# Mutating an antibody Fv against a STAS/SEC14 domain-containing protein

A loop arginine, reached by both antibody chains, marks this site on a STAS/SEC14 domain-containing protein from Owenweeksia hongkongensis. The structures and binding outcomes described here are computer predictions, not measurements.

Target: MKHVFRILPEHKLIIELCGSSFGLDDYIEFKKREITHPDFNPEYDILSDLRCSNFTVPAKDVHKMVTFFKESIRLDIDRKGCLLTLEPLQTAYSMLFEKHMTDSIVTWKVCTTEVEALSWLHYPLSLTKLEEILEELKSESLM

Starting Fv: VH: EVQLQQSGAELVRPGALVKLSCKASGFSLKRRYMHWVKQRPEQGLELIGWINTKNGEIIYDPKFQDKASITADTSSNTAYLQLSSLTSEDTAVYYCARLVSSRISYWGQGTTLTVSS VL: DIKMTQSPSSMSASLGESVTITCKASRDLLRSLSWYQQKPWKSPKTLIYYAIHLADGVPSRFSGSGSGQDYSLTISSLESDDTATYYCLQLFSETHTFGSGTKLELK

The two are predicted to dock like this:
Amino acid sequence: MKHVFRILPEHKLIIELCGSSFGLDDYIEFKKREITHPDFNPEYDILSDLRCSNFTVPAKDVHKMVTFFKESIRLDIDRKGCLLTLEPLQTAYSMLFEKHMTDSIVTWKVCTTEVEALSWLHYPLSLTKLEEILEELKSESLM
Amino acid sequence: EVQLQQSGAELVRPGALVKLSCKASGFSLKRRYMHWVKQRPEQGLELIGWINTKNGEIIYDPKFQDKASITADTSSNTAYLQLSSLTSEDTAVYYCARLVSSRISYWGQGTTLTVSS
Amino acid sequence: DIKMTQSPSSMSASLGESVTITCKASRDLLRSLSWYQQKPWKSPKTLIYYAIHLADGVPSRFSGSGSGQDYSLTISSLESDDTATYYCLQLFSETHTFGSGTKLELK
């Protein structure tokens, strides 16, 4: 599975489906594609689905992901991010990322269910719509 | 309404020190980026530096590292620019500016500083 | 330090013409570039952010384009109110850098 995303201007939301191998270089290339997309807007909230990801980034290198994010997007408006996890290692890496982001204006939350993620983001769209988009992204990630 | 109100014009002698202020209204200065920009007469815009008030990080352009001191007082909702060892090259209009979503969205009216011997 | 090369330094154009101003960066900005308009004795005004997004209240005859190291501001159907100096600003690196400016005058 490759990293894929959908930008939803009507919902002011970016949905990311992270690929099966989560390395530092893959993350950076993915974010570059997203940030340079014509529909990208730095003010949109982010839902990052990590439930299919096997992290290959050493824990000591998580700060490099954080640094790239902060250099690429500078915000002083409240914005929410959600890291959707299933497995303990995904949750651990997500909490480490969140810890490095505590001095950021973006407020991140690690969520373990889609309902929790939607609740955190104030239901920008329905659960049914979210699941439809994630299924479409999963098909795209395998092409 | 978001506004950045800067302190009044200053006329100072070479070698002096001056502290310029920028009071924010319509938003809290907490957890914000604030920029300071210099413009000499009939010349372009130059970044002096910026402050991130959430973590206290301050970044100066190397050209201004020994010239400028940027601070903020979130309790008074005011940012400050201190300039030291003034010379005629410091004669300029100084702007404070708020960065929002990777752009400068709000500018102060500018403070004219004149350094005259 | 990211070097910004803005061109031209000045230009003259007629009402109703289209003009293009360019900025070249010394490295990839990932579209972290904005465009500003400054009229004499006034504070700058934001026109374009993230290379292509129009700021609130800016007329649609202003447009931005570019990626990587090369960026452009296009003003279509020039009006008398467009007489100003235009600046690009990169916000990618910690030491944010303005372009040198482009003075636009109407004939």

Numbering runs sequentially along each chain. That arginine is target Arg74, and its loop continues through Asp76 and Asp78. The heavy chain meets these aspartates, and nearby Glu43, with arginines. The light chain covers the helical residues Lys32, Thr36 and Phe68 and the loop from Pro38 to Pro42. Each candidate is made from, and compared with, the best design so far: the reference.

## Candidate 1

Light Arg31Gly comes paired with light Tyr50Ser, and the predicted verdict is a loss. In the reference, Arg31 hydrogen-bonds to the backbone of target Thr36, while Tyr50 rests on target Phe40 and Pro42 and bonds to the Ser72 backbone. The candidate has no reliable placement. Shrinking both side chains probably removes too much surface, but their effects cannot be separated.

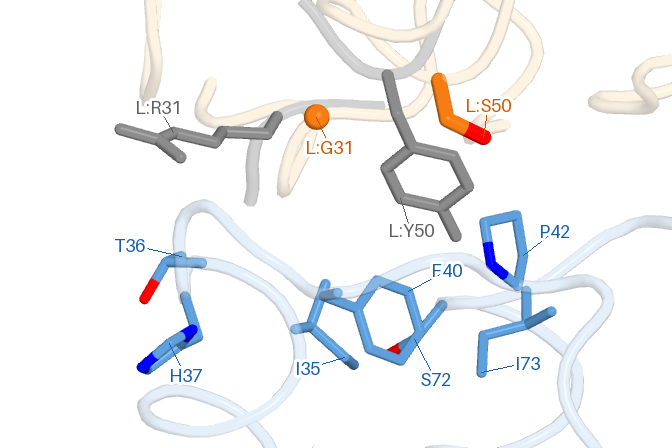
Light Arg31Gly and Tyr50Ser near target Thr36, Phe40 and Pro42, with old side chains gray, new ones orange and target residues blue. Dashes in these pictures mark polar contacts in a single prediction; the text follows the consensus of the predictions, so the two can differ.

## Candidate 2

With light Leu30Phe, predicted target engagement falls below the reference. The CDR-L1 leucine lies against target Lys32 and Phe68, whereas phenylalanine yields no trustworthy pose. Both are hydrophobic, so the ring's size or shape may be the difficulty.

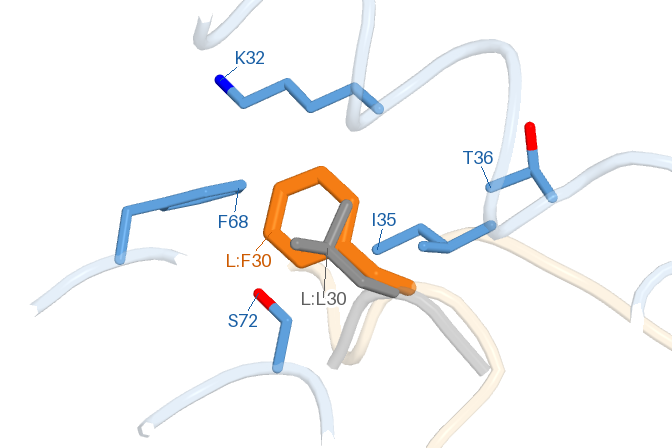
Light Leu30Phe beside target Lys32, Ile35 and Phe68.

## Candidate 3

The light Leu30His, light Phe92Ile variant, modelled with the target, is seemingly a weaker binder. Leu30 is again replaced by a ring, while CDR-L3 gives up the ring that touches target Ser72. The docking is too uncertain to explain the result through contacts.

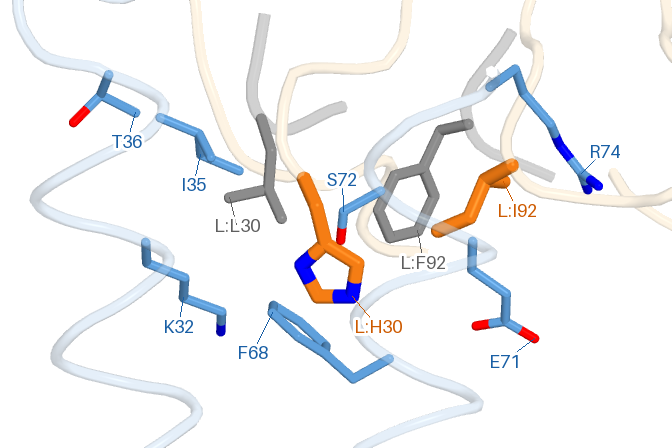
Light Leu30His and Phe92Ile with target Lys32, Phe68, Ser72 and Arg74.

## Candidate 4

For heavy Tyr33Phe with heavy Val100Asn, the predicted verdict is a gain. Losing its hydroxyl, the CDR-H1 ring shifts from target Leu75 and Asp76 to Ile77 and Ile105, plausibly good company for a nonpolar side chain. Val100 lay against target Asp76; asparagine only grazes it and Glu43. Heavy Arg32 also leaves Asp76 for a salt bridge with Asp78. Neither mutation can be credited alone, and both enter the reference.

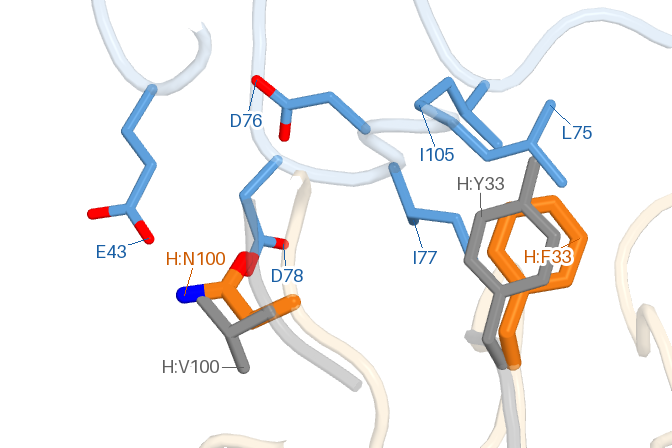
Heavy Tyr33Phe and Val100Asn near target Asp76, Ile77 and Ile105, with the old binder laid onto the new pose.

## Candidate 5

Combining heavy Ile104Ser, light Tyr50Trp and light Ile52Asn greatly improves predicted engagement. In CDR-L2, tryptophan keeps the packing on target Phe40 and Pro42 and adds a hydrogen bond to the Ile35 backbone. Asn52 bonds to the backbone of target Pro38, which isoleucine only brushed. Heavy Ser104 makes glancing contact with target Glu43 and Ile77, where isoleucine had no lasting partner. Satisfying exposed backbone may explain the gain, though no mutation is isolated. All three are carried forward.

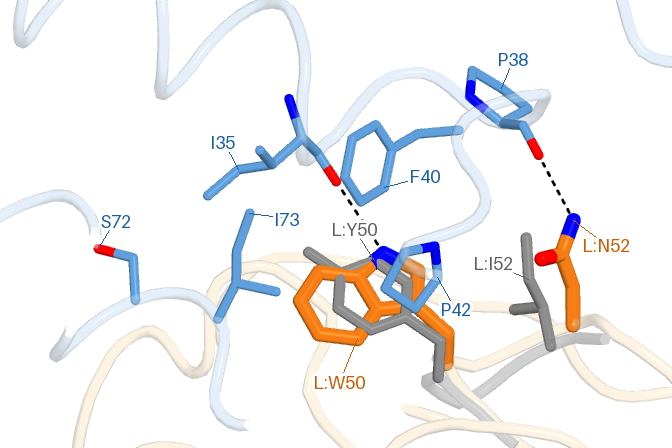
Light Tyr50Trp and Ile52Asn with target Ile35, Pro38, Phe40 and Pro42.

## Candidate 6

The variant carrying heavy Trp50Tyr, heavy Ser101Asn and light Leu30Glu appears a much weaker binder in the model. Heavy position 50 no longer packs on target Arg74, and position 101 remains marginal. Light Leu30 covered target Lys32, Ile35 and Thr36, but glutamate retains only Thr36 and forms no salt bridge with the lysine. That patch seems to favor hydrocarbon over charge, although the other mutations may share the blame.

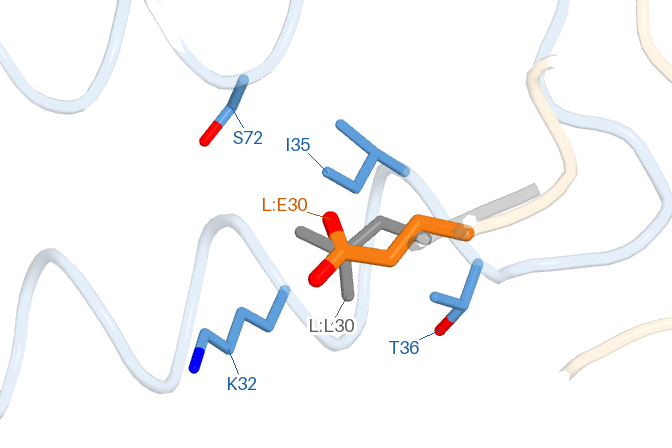
Light Leu30Glu beside target Lys32, Ile35 and Thr36.

## Candidate 7

For light Tyr49Ala, the prediction is a loss. This framework tyrosine packs against target Asn41 and hydrogen-bonds to it, while alanine reaches nothing consistently. Neighboring light Trp50 also loses its bond to target Ile35, suggesting that the tyrosine helps position CDR-L2.

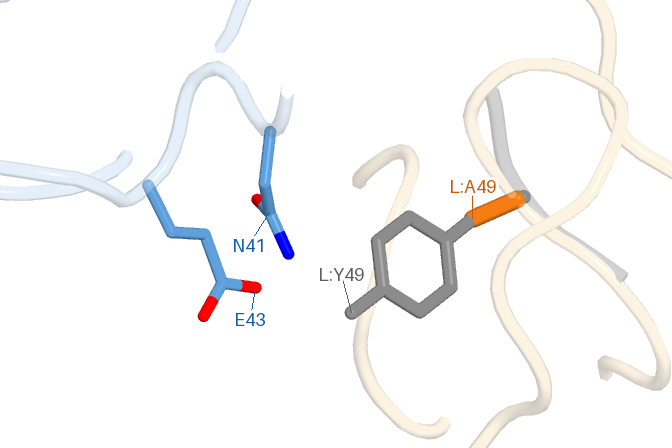
Light Tyr49Ala near target Asn41 and Glu43.

## Candidate 8

Together, heavy Arg98Lys, heavy Ser102Gln and light Leu30Arg sharply reduce predicted engagement. In the reference, Arg98 holds target Asp76 by both a salt bridge and a backbone hydrogen bond, Ser102 fits against Glu43 and Ile77, and Leu30 covers the helix. Lysine keeps the charge but lacks arginine's spread of hydrogen-bond donors. With no dependable pose, the cause stays open.

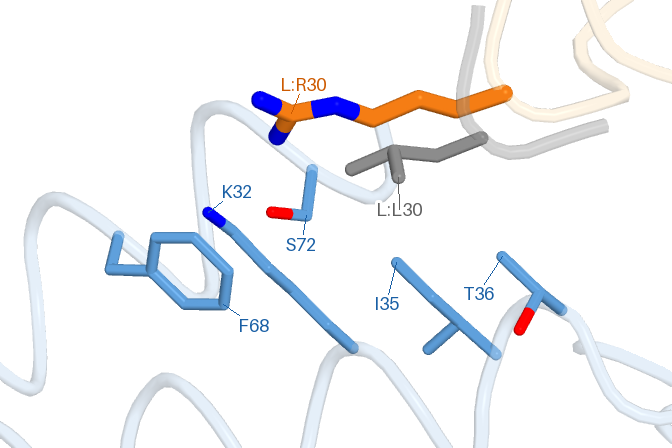
Light Leu30Arg beside target Lys32, Ile35 and Phe68.

## Candidate 9

Modelled in the complex, the heavy Phe33Lys, Arg98Leu, Ser101Lys variant looks a weaker binder. Leu98 abandons target Asp76. Lys33 supplies a replacement salt bridge, but brings positive charge close to target Arg74, where phenylalanine had packed. Lys101 also lies against Arg74, which serine scarcely met. Repulsion may compound the loss of Arg98.

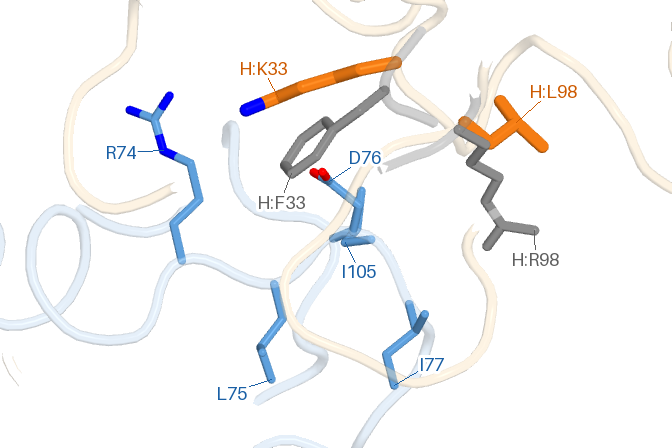
Heavy Phe33Lys and Arg98Leu with target Arg74, Leu75 and Asp76.

## Candidate 10

For heavy Arg32Asn with heavy Ser102Asp, the computed verdict is a large loss. Arg32 had packed on target Asp76 and bonded to its backbone, while Ser102 sat against Glu43. Removing a positive charge and adding a negative one probably suits this acidic surface poorly, though no credible pose emerges to confirm it.

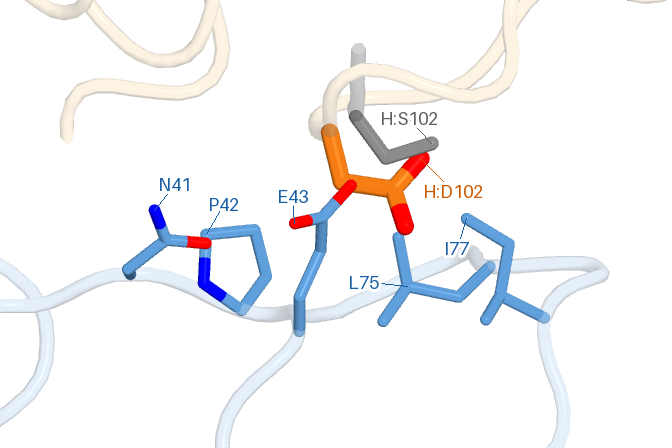
Heavy Ser102Asp near target Glu43 and Ile77, with the variant laid onto the earlier design's pose.

## Candidate 11

With heavy Ser101Ala and light Tyr49His, predicted engagement is reduced. Position 101 makes little contact either way. Histidine, like alanine earlier, fails to keep light Tyr49's hold on target Asn41, perhaps for lack of reach. New salt bridges, from heavy Arg32 to target Asp76 and heavy Glu57 to Arg74, evidently do not compensate.

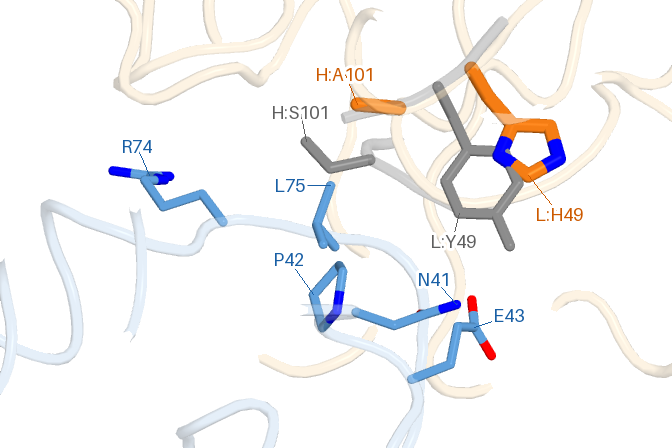
Heavy Ser101Ala and light Tyr49His with target Asn41, Pro42 and Leu75.

## Candidate 12

The heavy Arg98Ser, light Leu30Ile variant is predicted to bind far more weakly. Serine loses Arg98's grip on target Asp76, and heavy Arg32 lets go of that residue too. Isoleucine keeps target Ile35 but not Lys32 or Thr36, so even an isomer of leucine may fit less well. Either mutation could dominate.

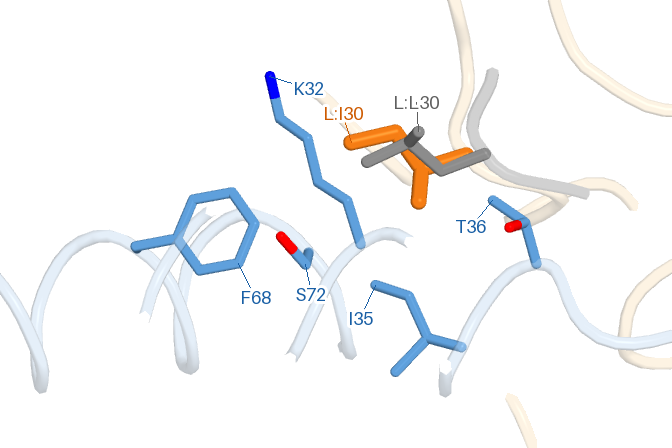
Light Leu30Ile beside target Lys32, Ile35 and Thr36.

## Candidate 13

For light Arg31Asn, the predicted verdict is a gain. Both side chains pack on target Thr36, so the local contact does not explain it. Elsewhere, light Trp50 settles onto target Ile35 and Ile73 and heavy Ser101 bonds to the Arg74 backbone, while heavy Trp50 leaves Arg74. The shorter, neutral residue may allow better seating. It joins the reference.

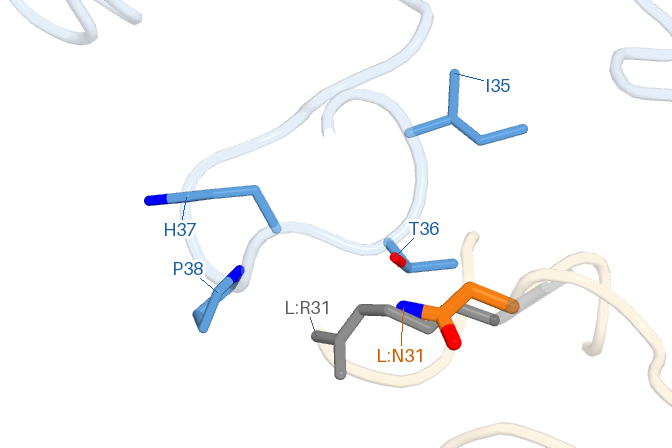
Light Arg31Asn near target Ile35, Thr36 and Pro38.

## Candidate 14

Under light Leu91Phe, predicted engagement declines. The CDR-L3 leucine packs on target Arg74 and bonds to it through its own backbone; phenylalanine sustains neither contact. Heavy Ser101 also loses its backbone pairing with Arg74, suggesting that the larger ring disturbs the fit around this loop.

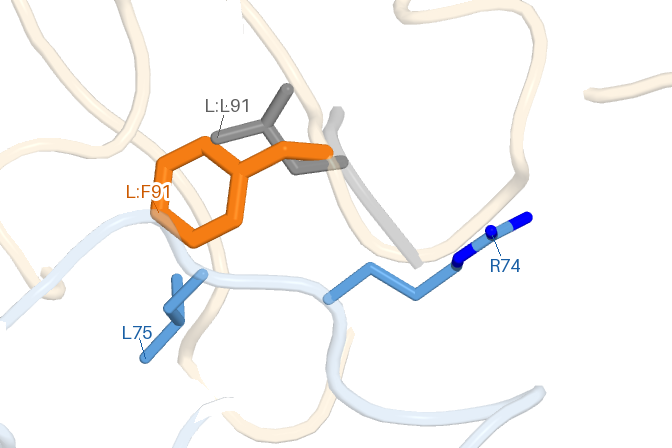
Light Leu91Phe with target Arg74 and Leu75.

## The resulting design

Candidate 13 is the best overall, with a confidently modelled interface and far better predicted binding than the start. It carries heavy Tyr33Phe, Val100Asn and Ile104Ser, and light Arg31Asn, Tyr50Trp and Ile52Asn.

Final Fv: VH: EVQLQQSGAELVRPGALVKLSCKASGFSLKRRFMHWVKQRPEQGLELIGWINTKNGEIIYDPKFQDKASITADTSSNTAYLQLSSLTSEDTAVYYCARLNSSRSSYWGQGTTLTVSS VL: DIKMTQSPSSMSASLGESVTITCKASRDLLNSLSWYQQKPWKSPKTLIYWANHLADGVPSRFSGSGSGQDYSLTISSLESDDTATYYCLQLFSETHTFGSGTKLELK

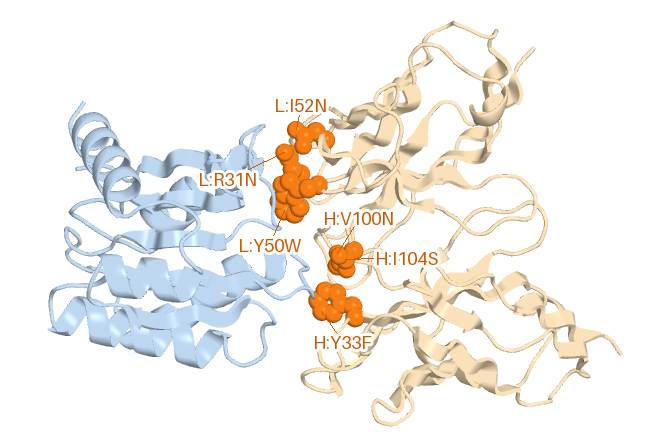
The final complex, with the target pale blue, the binder pale orange and side chains that differ from the start as orange spheres.

## What this target wants

The predictions favor a close hold on the target's Arg74 to Asp78 loop. Arg74 takes backbone hydrogen bonds from heavy Ser101 and light Leu91 and Phe92, with heavy Phe33 packed alongside. Heavy Arg31, Arg98 and Arg103 pair with target Asp78, Asp76 and Glu43 respectively, and heavy Arg32 and Asn100 add hydrogen bonds at Asp76.

On the light chain, they favor leucine at 30 against the helices, a compact amide at 31, and tyrosine at 49 reaching target Asn41. Tryptophan at 50 and asparagine at 52, tested only as part of a group, meet exposed target backbone.

They disfavor phenylalanine at light 30 or 91 and trimming light Tyr49. Less certainly, because these changes came in combinations, they argue against replacing heavy Arg32 or Arg98, adding lysine beside target Arg74, or placing an acid beside target Glu43.